The target is a sigma-70 family RNA polymerase sigma factor from Helcococcus: MVNVKEVKNYFRNYNKNLDYIEMYRNDLKESDVKYLENNKESEILKNAQTEIIIRDLLYYRLNDKEKNLIDMRYKYEMDVEEISNELYCSHSTYYRKMRQIYRKLSQELAKIKEIIK

The starting design is a 73-residue minibinder: MTEKEKKLKKILEEFKNANTEDEKYKVLMDAINLFLEYLSSGEIDNMSEESKEIFKYLLFEYVPVLVERRAKR

Folding the sequences together gives this model.
Amino acid sequence: MVNVKEVKNYFRNYNKNLDYIEMYRNDLKESDVKYLENNKESEILKNAQTEIIIRDLLYYRLNDKEKNLIDMRYKYEMDVEEISNELYCSHSTYYRKMRQIYRKLSQELAKIKEIIK
Amino acid sequence: MTEKEKKLKKILEEFKNANTEDEKYKVLMDAINLFLEYLSSGEIDNMSEESKEIFKYLLFEYVPVLVERRAKR
């Protein structure tokens, strides 16, 4: 079922997951690179990568205006007052637009999760 | 076999033959773009089990599969 909180978490955790993968990549460059065998560290990396991929899939479903809203909220970490001022809209209009985005993306996320099960 | 299924199998073959991180990264980006095509066309609802398994492997199980490196945070 559709879960807006889960959609928000993919966007909230994106930079943290990218940082984790980048740190791991740097360690691999200093040793012989091999595919990881099944272990706990491999599972953590798979989870971080999965979250990154899912976030990118969701983000690329958005049109340019929707991407801009998401970037203002999550990339630039603007609050509702800052975003509303930038877009010359009311707080109510901002929340309505974000709800529409989250509802769309929750439907897309449900389809993606059916594939990865 | 559909056109997208042919593309997906080609992408899997390219991955198996990829030897460098850059080559694997390109294959990952091709897989992401194809998956986006499935989403936008609605064909994801009718995806074969074989295609699902290929996407699971390429996008979600292989490590270290990497998204585009960020220059800055």

The site is largely helical, with hydrophobic target residues such as Ile53, Leu57, Ile112 and Ile115 alongside polar ones such as Gln49 and Arg61. The binder meets it mainly through its helices 2 and 3. Every structure and every effect on binding described here is computed, and none is measured. Each variant mutates the best binder so far, called the incumbent, and is compared with it.

## Variant 1: A18L/F35Q

The binder's Ala18 lies in a loop with no steady target contact, while Phe35 in helix 2 rests against the target's Leu57, Ile112 and Ile115. Versus the incumbent, A18L/F35Q is predicted to bind about equally well, and it is not kept. Neither new residue holds a contact and the binder docks differently, so the tie says little about the value of Phe35 in the original pose.

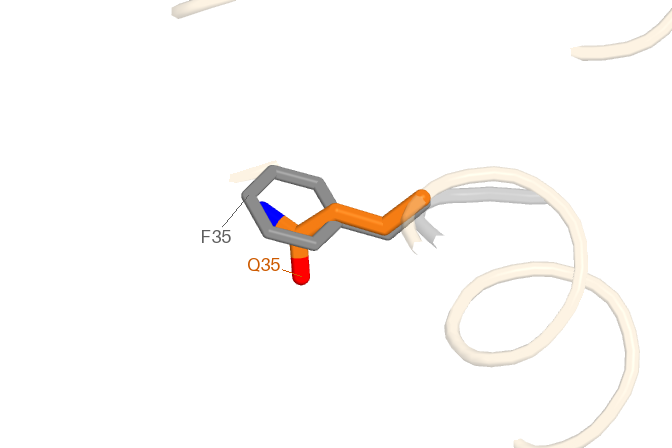
F35Q, with no target residue near enough to draw; close-ups show old side chains in gray, new ones in orange and target residues in blue. Each close-up shows one of several predicted models, with close polar atoms joined by dashes; the text goes by what most predictions agree on, which may be fewer bonds.

## Variant 2: K52F/R70Y

In binder helix 3, Lys52 touches the target's Ile115, and Arg70 its Leu18. After K52F/R70Y, the binder shows a loss in predicted affinity. No reliable pose emerges, and the pair alone cannot reveal which mutation is responsible.

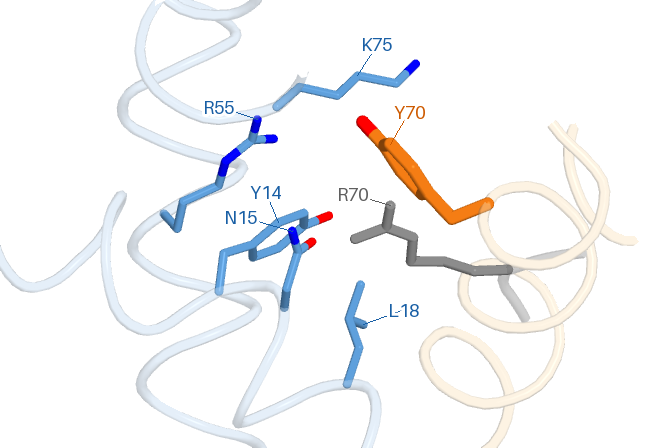
R70Y, with the target's Tyr14, Asn15, Leu18, Arg55 and Lys75.

## Variant 3: L66V

Leu66 in helix 3 grazes the target's Ile21, Arg25 and Gln49. The L66V variant is expected to bind about as strongly as the incumbent, which stays. The pose shifts, and valine still brushes Ile21 and Gln49. Such light contacts probably leave little to lose by shortening the side chain.

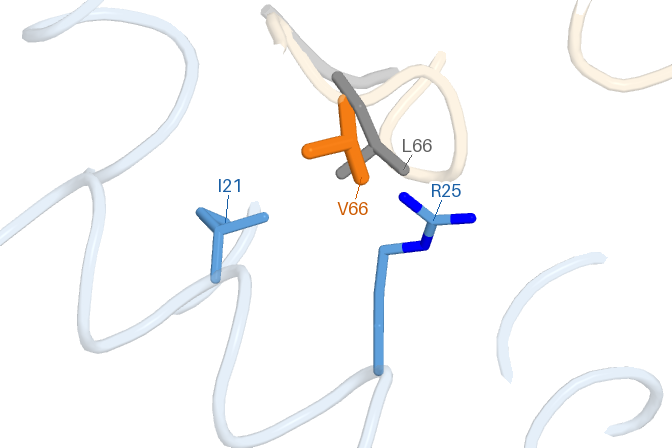
L66V, with the target's Ile21 and Arg25.

## Variant 4: S40R

Ser40 in helix 2 just reaches the target's Arg61. Taken on its own, S40R appears to disfavor binding in the model. The binder cannot be placed with confidence, but a long, positive side chain beside Arg61 could cause both crowding and repulsion.

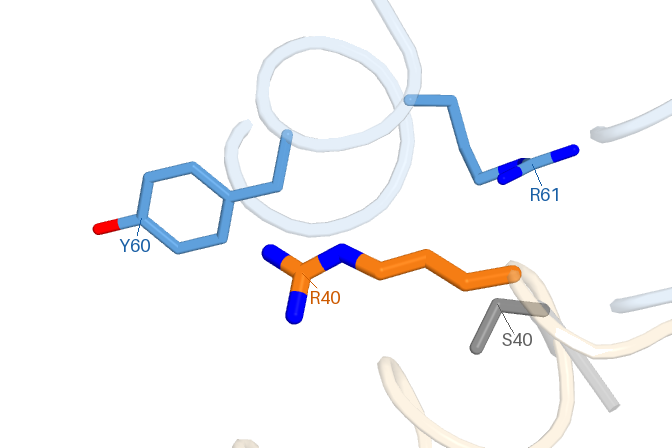
S40R, with the target's Tyr60 and Arg61.

## Variant 5: L36S/V67I

Leu36 in helix 2 lies against the target's Leu57 and Tyr60, and Val67 in helix 3 skims its Arg25. The computed effect of L36S/V67I on binding is an improvement, making this the new incumbent.

Ile67 packs against the target's Tyr24, Arg25 and Leu45, while Ser36 only brushes its Leu57, Tyr60 and Arg61. The binder's Tyr62 loses a backbone hydrogen bond to the target's Gln49. Isoleucine's extra carbon may improve packing, but neither mutation can be credited separately.

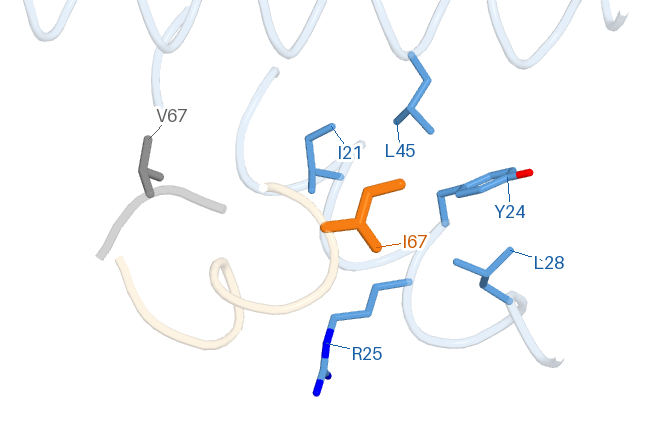
V67I, with the target's Ile21, Tyr24, Arg25, Leu28 and Leu45.

## Variant 6: Y62L/V63L

In helix 3, Tyr62 now lightly touches the target's Gln49, and Val63 nestles against its Leu45, Lys46 and Gln49. In the Y62L/V63L variant, the modelled interaction is greatly weakened. There is no dependable pose to explain why; losing the ring or enlarging the valine could each disturb the fit.

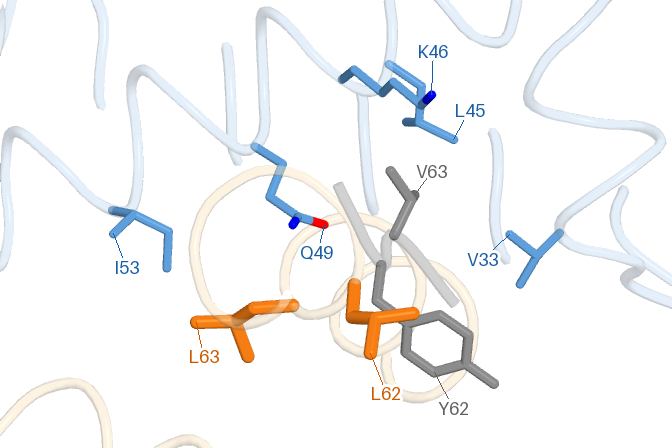
Y62L/V63L, with target residues including Leu45, Lys46 and Gln49.

## Variant 7: L66Q/R70Y

Further along helix 3, Leu66 contacts the target's Gln49, and Arg70 its Ile21. L66Q/R70Y is predicted to bind about as well as the incumbent and is set aside. In a shifted pose, Gln66 has no steady partner, while Tyr70 packs against the target's Ile52 and Ile53 and hydrogen-bonds to Asp56. The binder's Glu68 also meets the target's Arg25. Gains and losses may cancel.

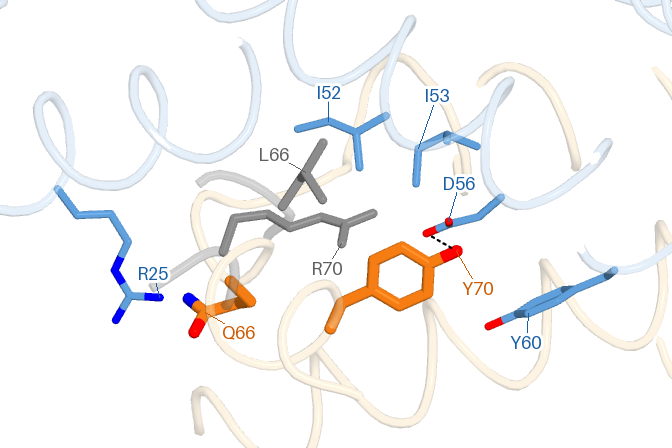
L66Q/R70Y, with the target's Arg25, Ile52, Ile53, Asp56 and Tyr60.

## Variant 8: S36Y

Ser36, inherited from variant 5, sits at the fringe of the target's Leu57, Tyr60 and Arg61. After S36Y, the binder shows a large loss in predicted affinity and has no trustworthy pose. Since both leucine and serine are accommodated here, the rigid ring is probably too bulky.

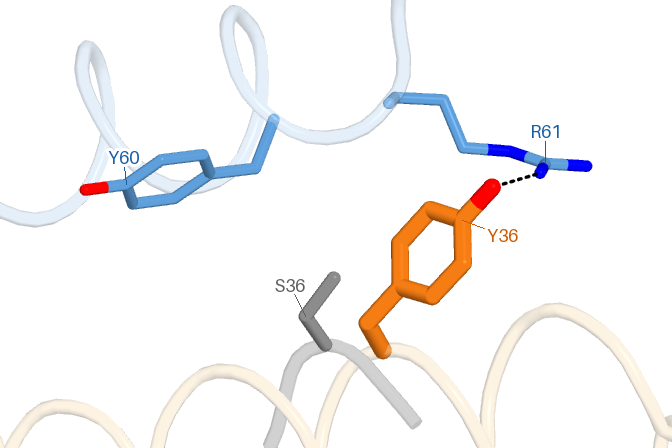
S36Y, with the target's Tyr60 and Arg61.

## Variant 9: M29R

Met29 in helix 2 grazes the target's Tyr60. The M29R variant is expected to bind less strongly than the incumbent. Arg29 finds no lasting contact, the pose shifts, and the binder's Leu66 leaves the target's Gln49. A charge may suit this edge less well than a flexible nonpolar chain does.

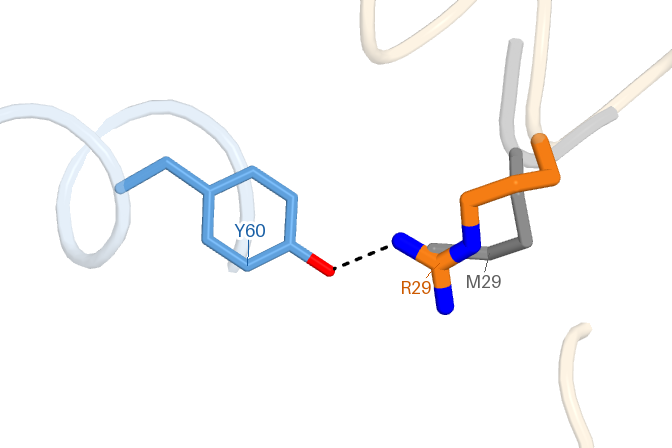
M29R, with the target's Tyr60.

## Variant 10: L39M

Leu39 in helix 2 packs against the target's Arg61, Lys111 and Ile112. On its own, L39M appears to favor binding in the model, and it joins L36S/V67I in the incumbent. Met39 touches the target's Leu57, Arg61, Glu108 and Ile112, although the binder's Phe35 loses contact with Ile112. The longer, unbranched chain plausibly adapts better to this mix of hydrophobic and charged neighbors.

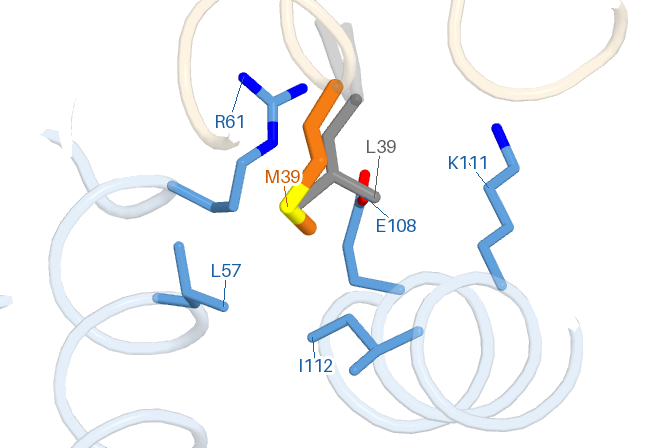
L39M, with the target's Leu57, Arg61, Glu108, Lys111 and Ile112.

## Variant 11: I32L

Ile32 in helix 2 rests on the target's Ile53 and Tyr60. The computed effect of I32L on binding is roughly neutral, so Ile32 stays. Leucine keeps both contacts and adds the target's Leu57, and the binder's Arg69 forms a salt bridge to the target's Asp56. Either hydrophobic isomer seems to serve, and extra contacts need not bring a gain.

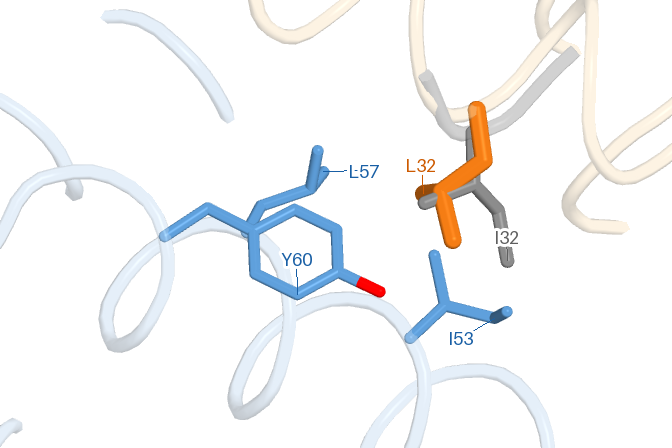
I32L, with the target's Ile53, Leu57 and Tyr60.

## Variant 12: L28V/A71F

Leu28 in helix 2 just reaches the target's Ile53, while Ala71 in helix 3 has no steady partner. With L28V/A71F, the modelled interaction is weakened. Val28 loses its contact, and Phe71 lies against the target's Glu22. A nonpolar ring beside a carboxylate may be poor compensation, though either mutation could be responsible.

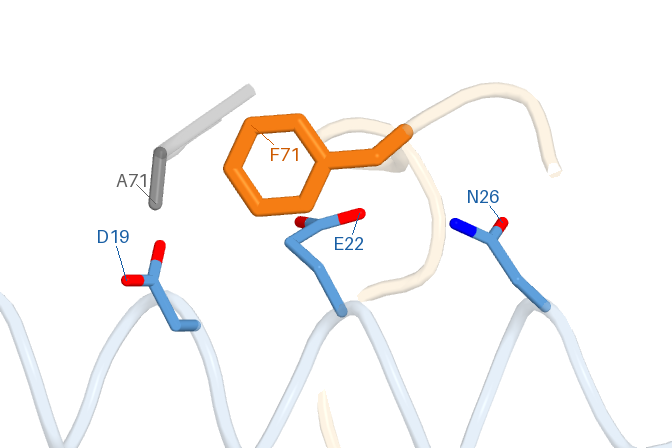
A71F, with the target's Asp19, Glu22 and Asn26.

## Variant 13: K52F

Lys52, which leans on the target's Ile115, now changes alone. Versus the incumbent, K52F is predicted to bind far worse. No convincing pose is found, so contacts offer no explanation, but the result suggests that K52F contributes to the loss in variant 2.

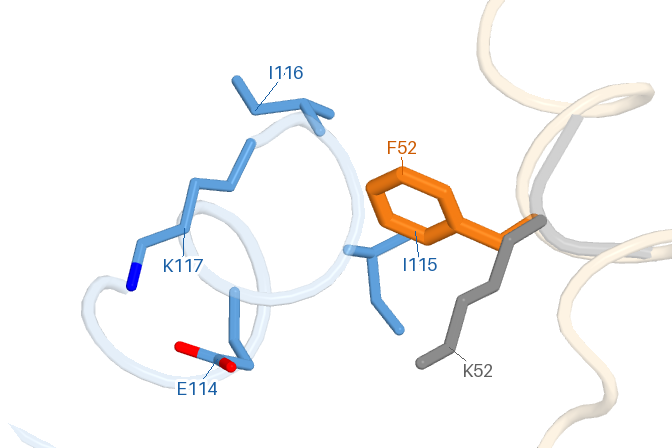
K52F, with the target's Glu114, Ile115, Ile116 and Lys117.

## Variant 14: S40N

Ser40 still makes only glancing contact with the target's Arg61. After S40N, predicted affinity falls. Yet Asn40 hydrogen-bonds to Arg61, and the binder's Arg70 gains a salt bridge to the target's Asp56. These contacts do not explain the loss, though together with S40R it suggests a preference for a small residue.

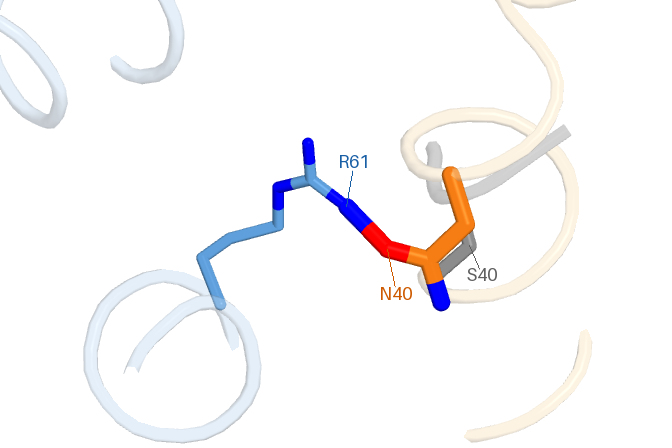
S40N, with the target's Arg61.

## Variant 15: I32S/E68D

Ile32 packs against the target's Ile53 and Tyr60, and Glu68 in helix 3 skims its Arg25. The I32S/E68D variant is expected to bind much less strongly than the incumbent. The pose shifts, Ser32 merely brushes the target's Leu57, and Asp68 holds no contact. Lost hydrophobic packing is a likely cause, but the shorter acid may contribute.

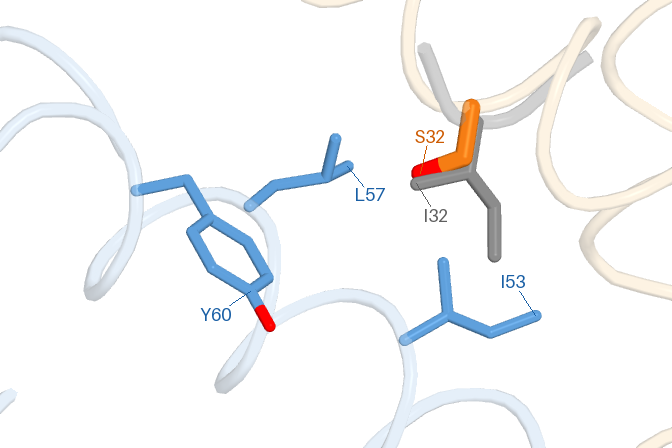
I32S, with the target's Ile53, Leu57 and Tyr60.

## Variant 16: I44F/A71S

Ile44, in a binder loop, touches the target's Lys111 and Ile115, while Ala71 has no steady contact. Taken as a pair, I44F/A71S appears to strongly disfavor binding in the model.

Phe44 keeps both partners and adds the target's Glu114, while Ser71 remains unengaged. As the pose shifts, the binder's Ile32 and Phe35 gain packing, but its Lys56 leaves the target's Ile116. The larger ring may displace the binder, or serine may destabilize the helix.

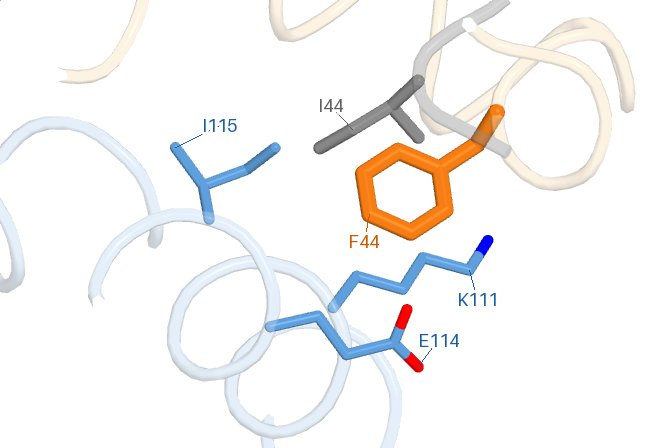
I44F, with the target's Lys111, Glu114 and Ile115.

## Variant 17: F35Y

Phe35 now sits against the target's Leu57 and Ile115. The computed effect of F35Y on binding is a large reduction. With no reliable pose, the reason is an inference: the added hydroxyl may be forced among hydrophobic side chains without a hydrogen-bond partner. The polar Gln35 of variant 1 may escape that cost because that binder docks differently.

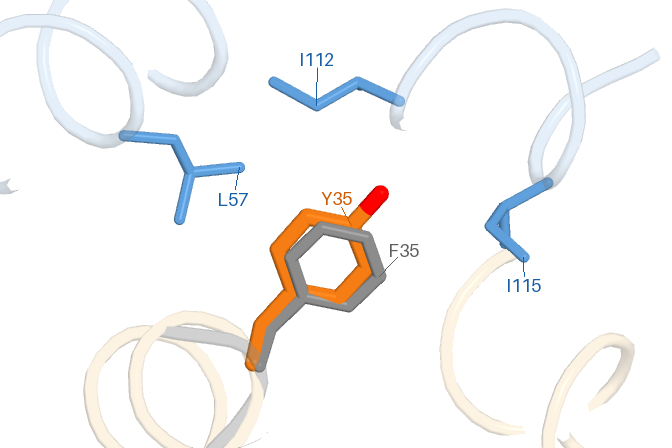
F35Y, with the target's Leu57, Ile112 and Ile115.

## Variant 18: M29W/I44T

Met29 lightly touches the target's Tyr60, and Ile44 contacts its Lys111 and Ile115. In the M29W/I44T variant, the modelled interaction is much weaker. Trp29 has no steady partner and Thr44 retains only Ile115. The binder's Met39 loses the target's Leu57, although Arg70 gains a salt bridge to the target's Asp56. Reduced packing probably matters, but the two mutations cannot be disentangled.

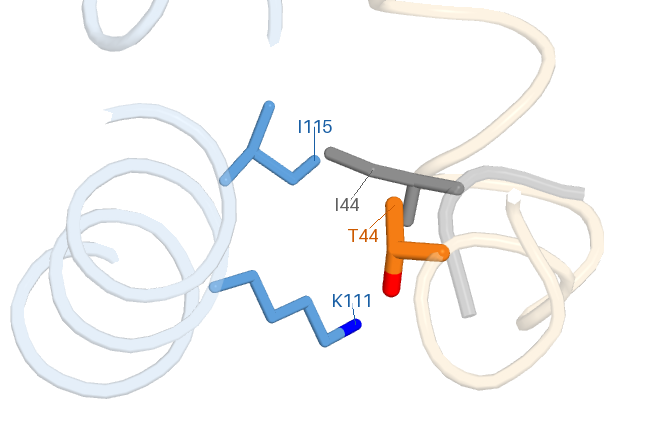
I44T, with the target's Lys111 and Ile115.

## Variant 19: F60Y

The binder's Phe60, in helix 3, packs against the target's Thr50, Ile53 and Ile116. F60Y is predicted to bind far better than the incumbent and replaces it.

The new tyrosine hydrogen-bonds to the target's Thr50 and lies against its Lys46, Gln49 and Ile53. The pose shifts, bringing the binder's Met29, Ile32 and Phe35 onto the target's Tyr60, Leu57 and Ile112, respectively, while Met39 loses the target's Leu57 and Ile44 its Lys111. The same hydroxyl is added in F35Y, but here it finds a polar partner, which may help seat helix 2 as well.

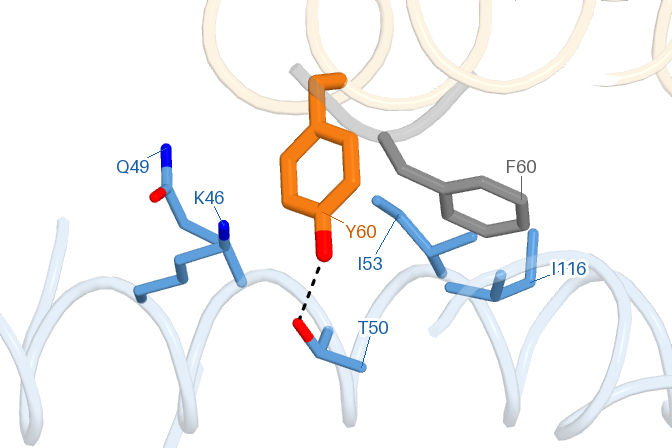
F60Y, with the target's Lys46, Gln49, Thr50, Ile53 and Ile116.

## What the predictions favor

The best design carries L36S/L39M/F60Y/V67I, has a confidently modelled interface, and is predicted to bind far better than the start: MTEKEKKLKKILEEFKNANTEDEKYKVLMDAINLFSEYMSSGEIDNMSEESKEIFKYLLYEYVPVLIERRAKR

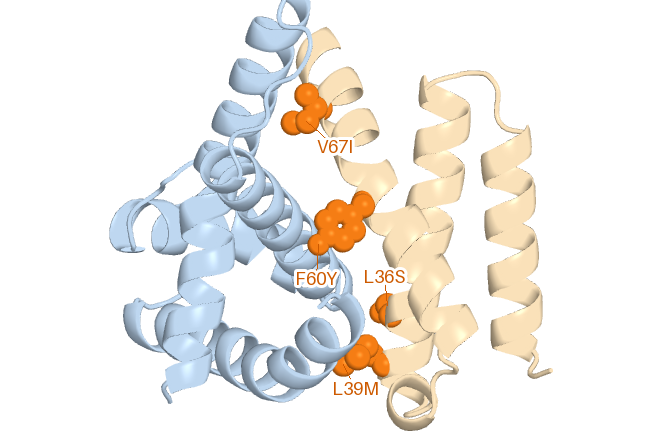
The final complex, with the target in pale blue, the binder in pale orange and the mutated side chains as orange spheres.

The predictions favor a hydrophobic face on binder helix 2, covering the target's Leu57, Tyr60, Ile112 and Ile115. That means isoleucine or leucine at 32, phenylalanine at 35, and methionine at 29 and 39. Small serines suit positions 36 and 40, both of which hydrogen-bond to the target's Arg61 in the final model. The binder's Ile44 and Lys52 are best retained against the target's Ile115.

On helix 3, they favor tyrosine at 60, which combines ring packing with a hydrogen bond to the target's Thr50. They also support keeping Tyr62 and Val63, and using isoleucine at 67, although these are tested only in pairs. In the final model, the binder's Glu68 forms salt bridges with the target's Arg25 and Lys29, and Arg70 with the target's Asp19 and Glu22.

The predictions argue against tyrosine at binder positions 35 or 36, phenylalanine at 52, arginine at 29, and arginine or asparagine at 40. Paired mutations also cast doubt on serine at 32 and on replacing Ile44. Overall, they favor side chains matched in size and polarity to their target neighbors over those that simply add contacts.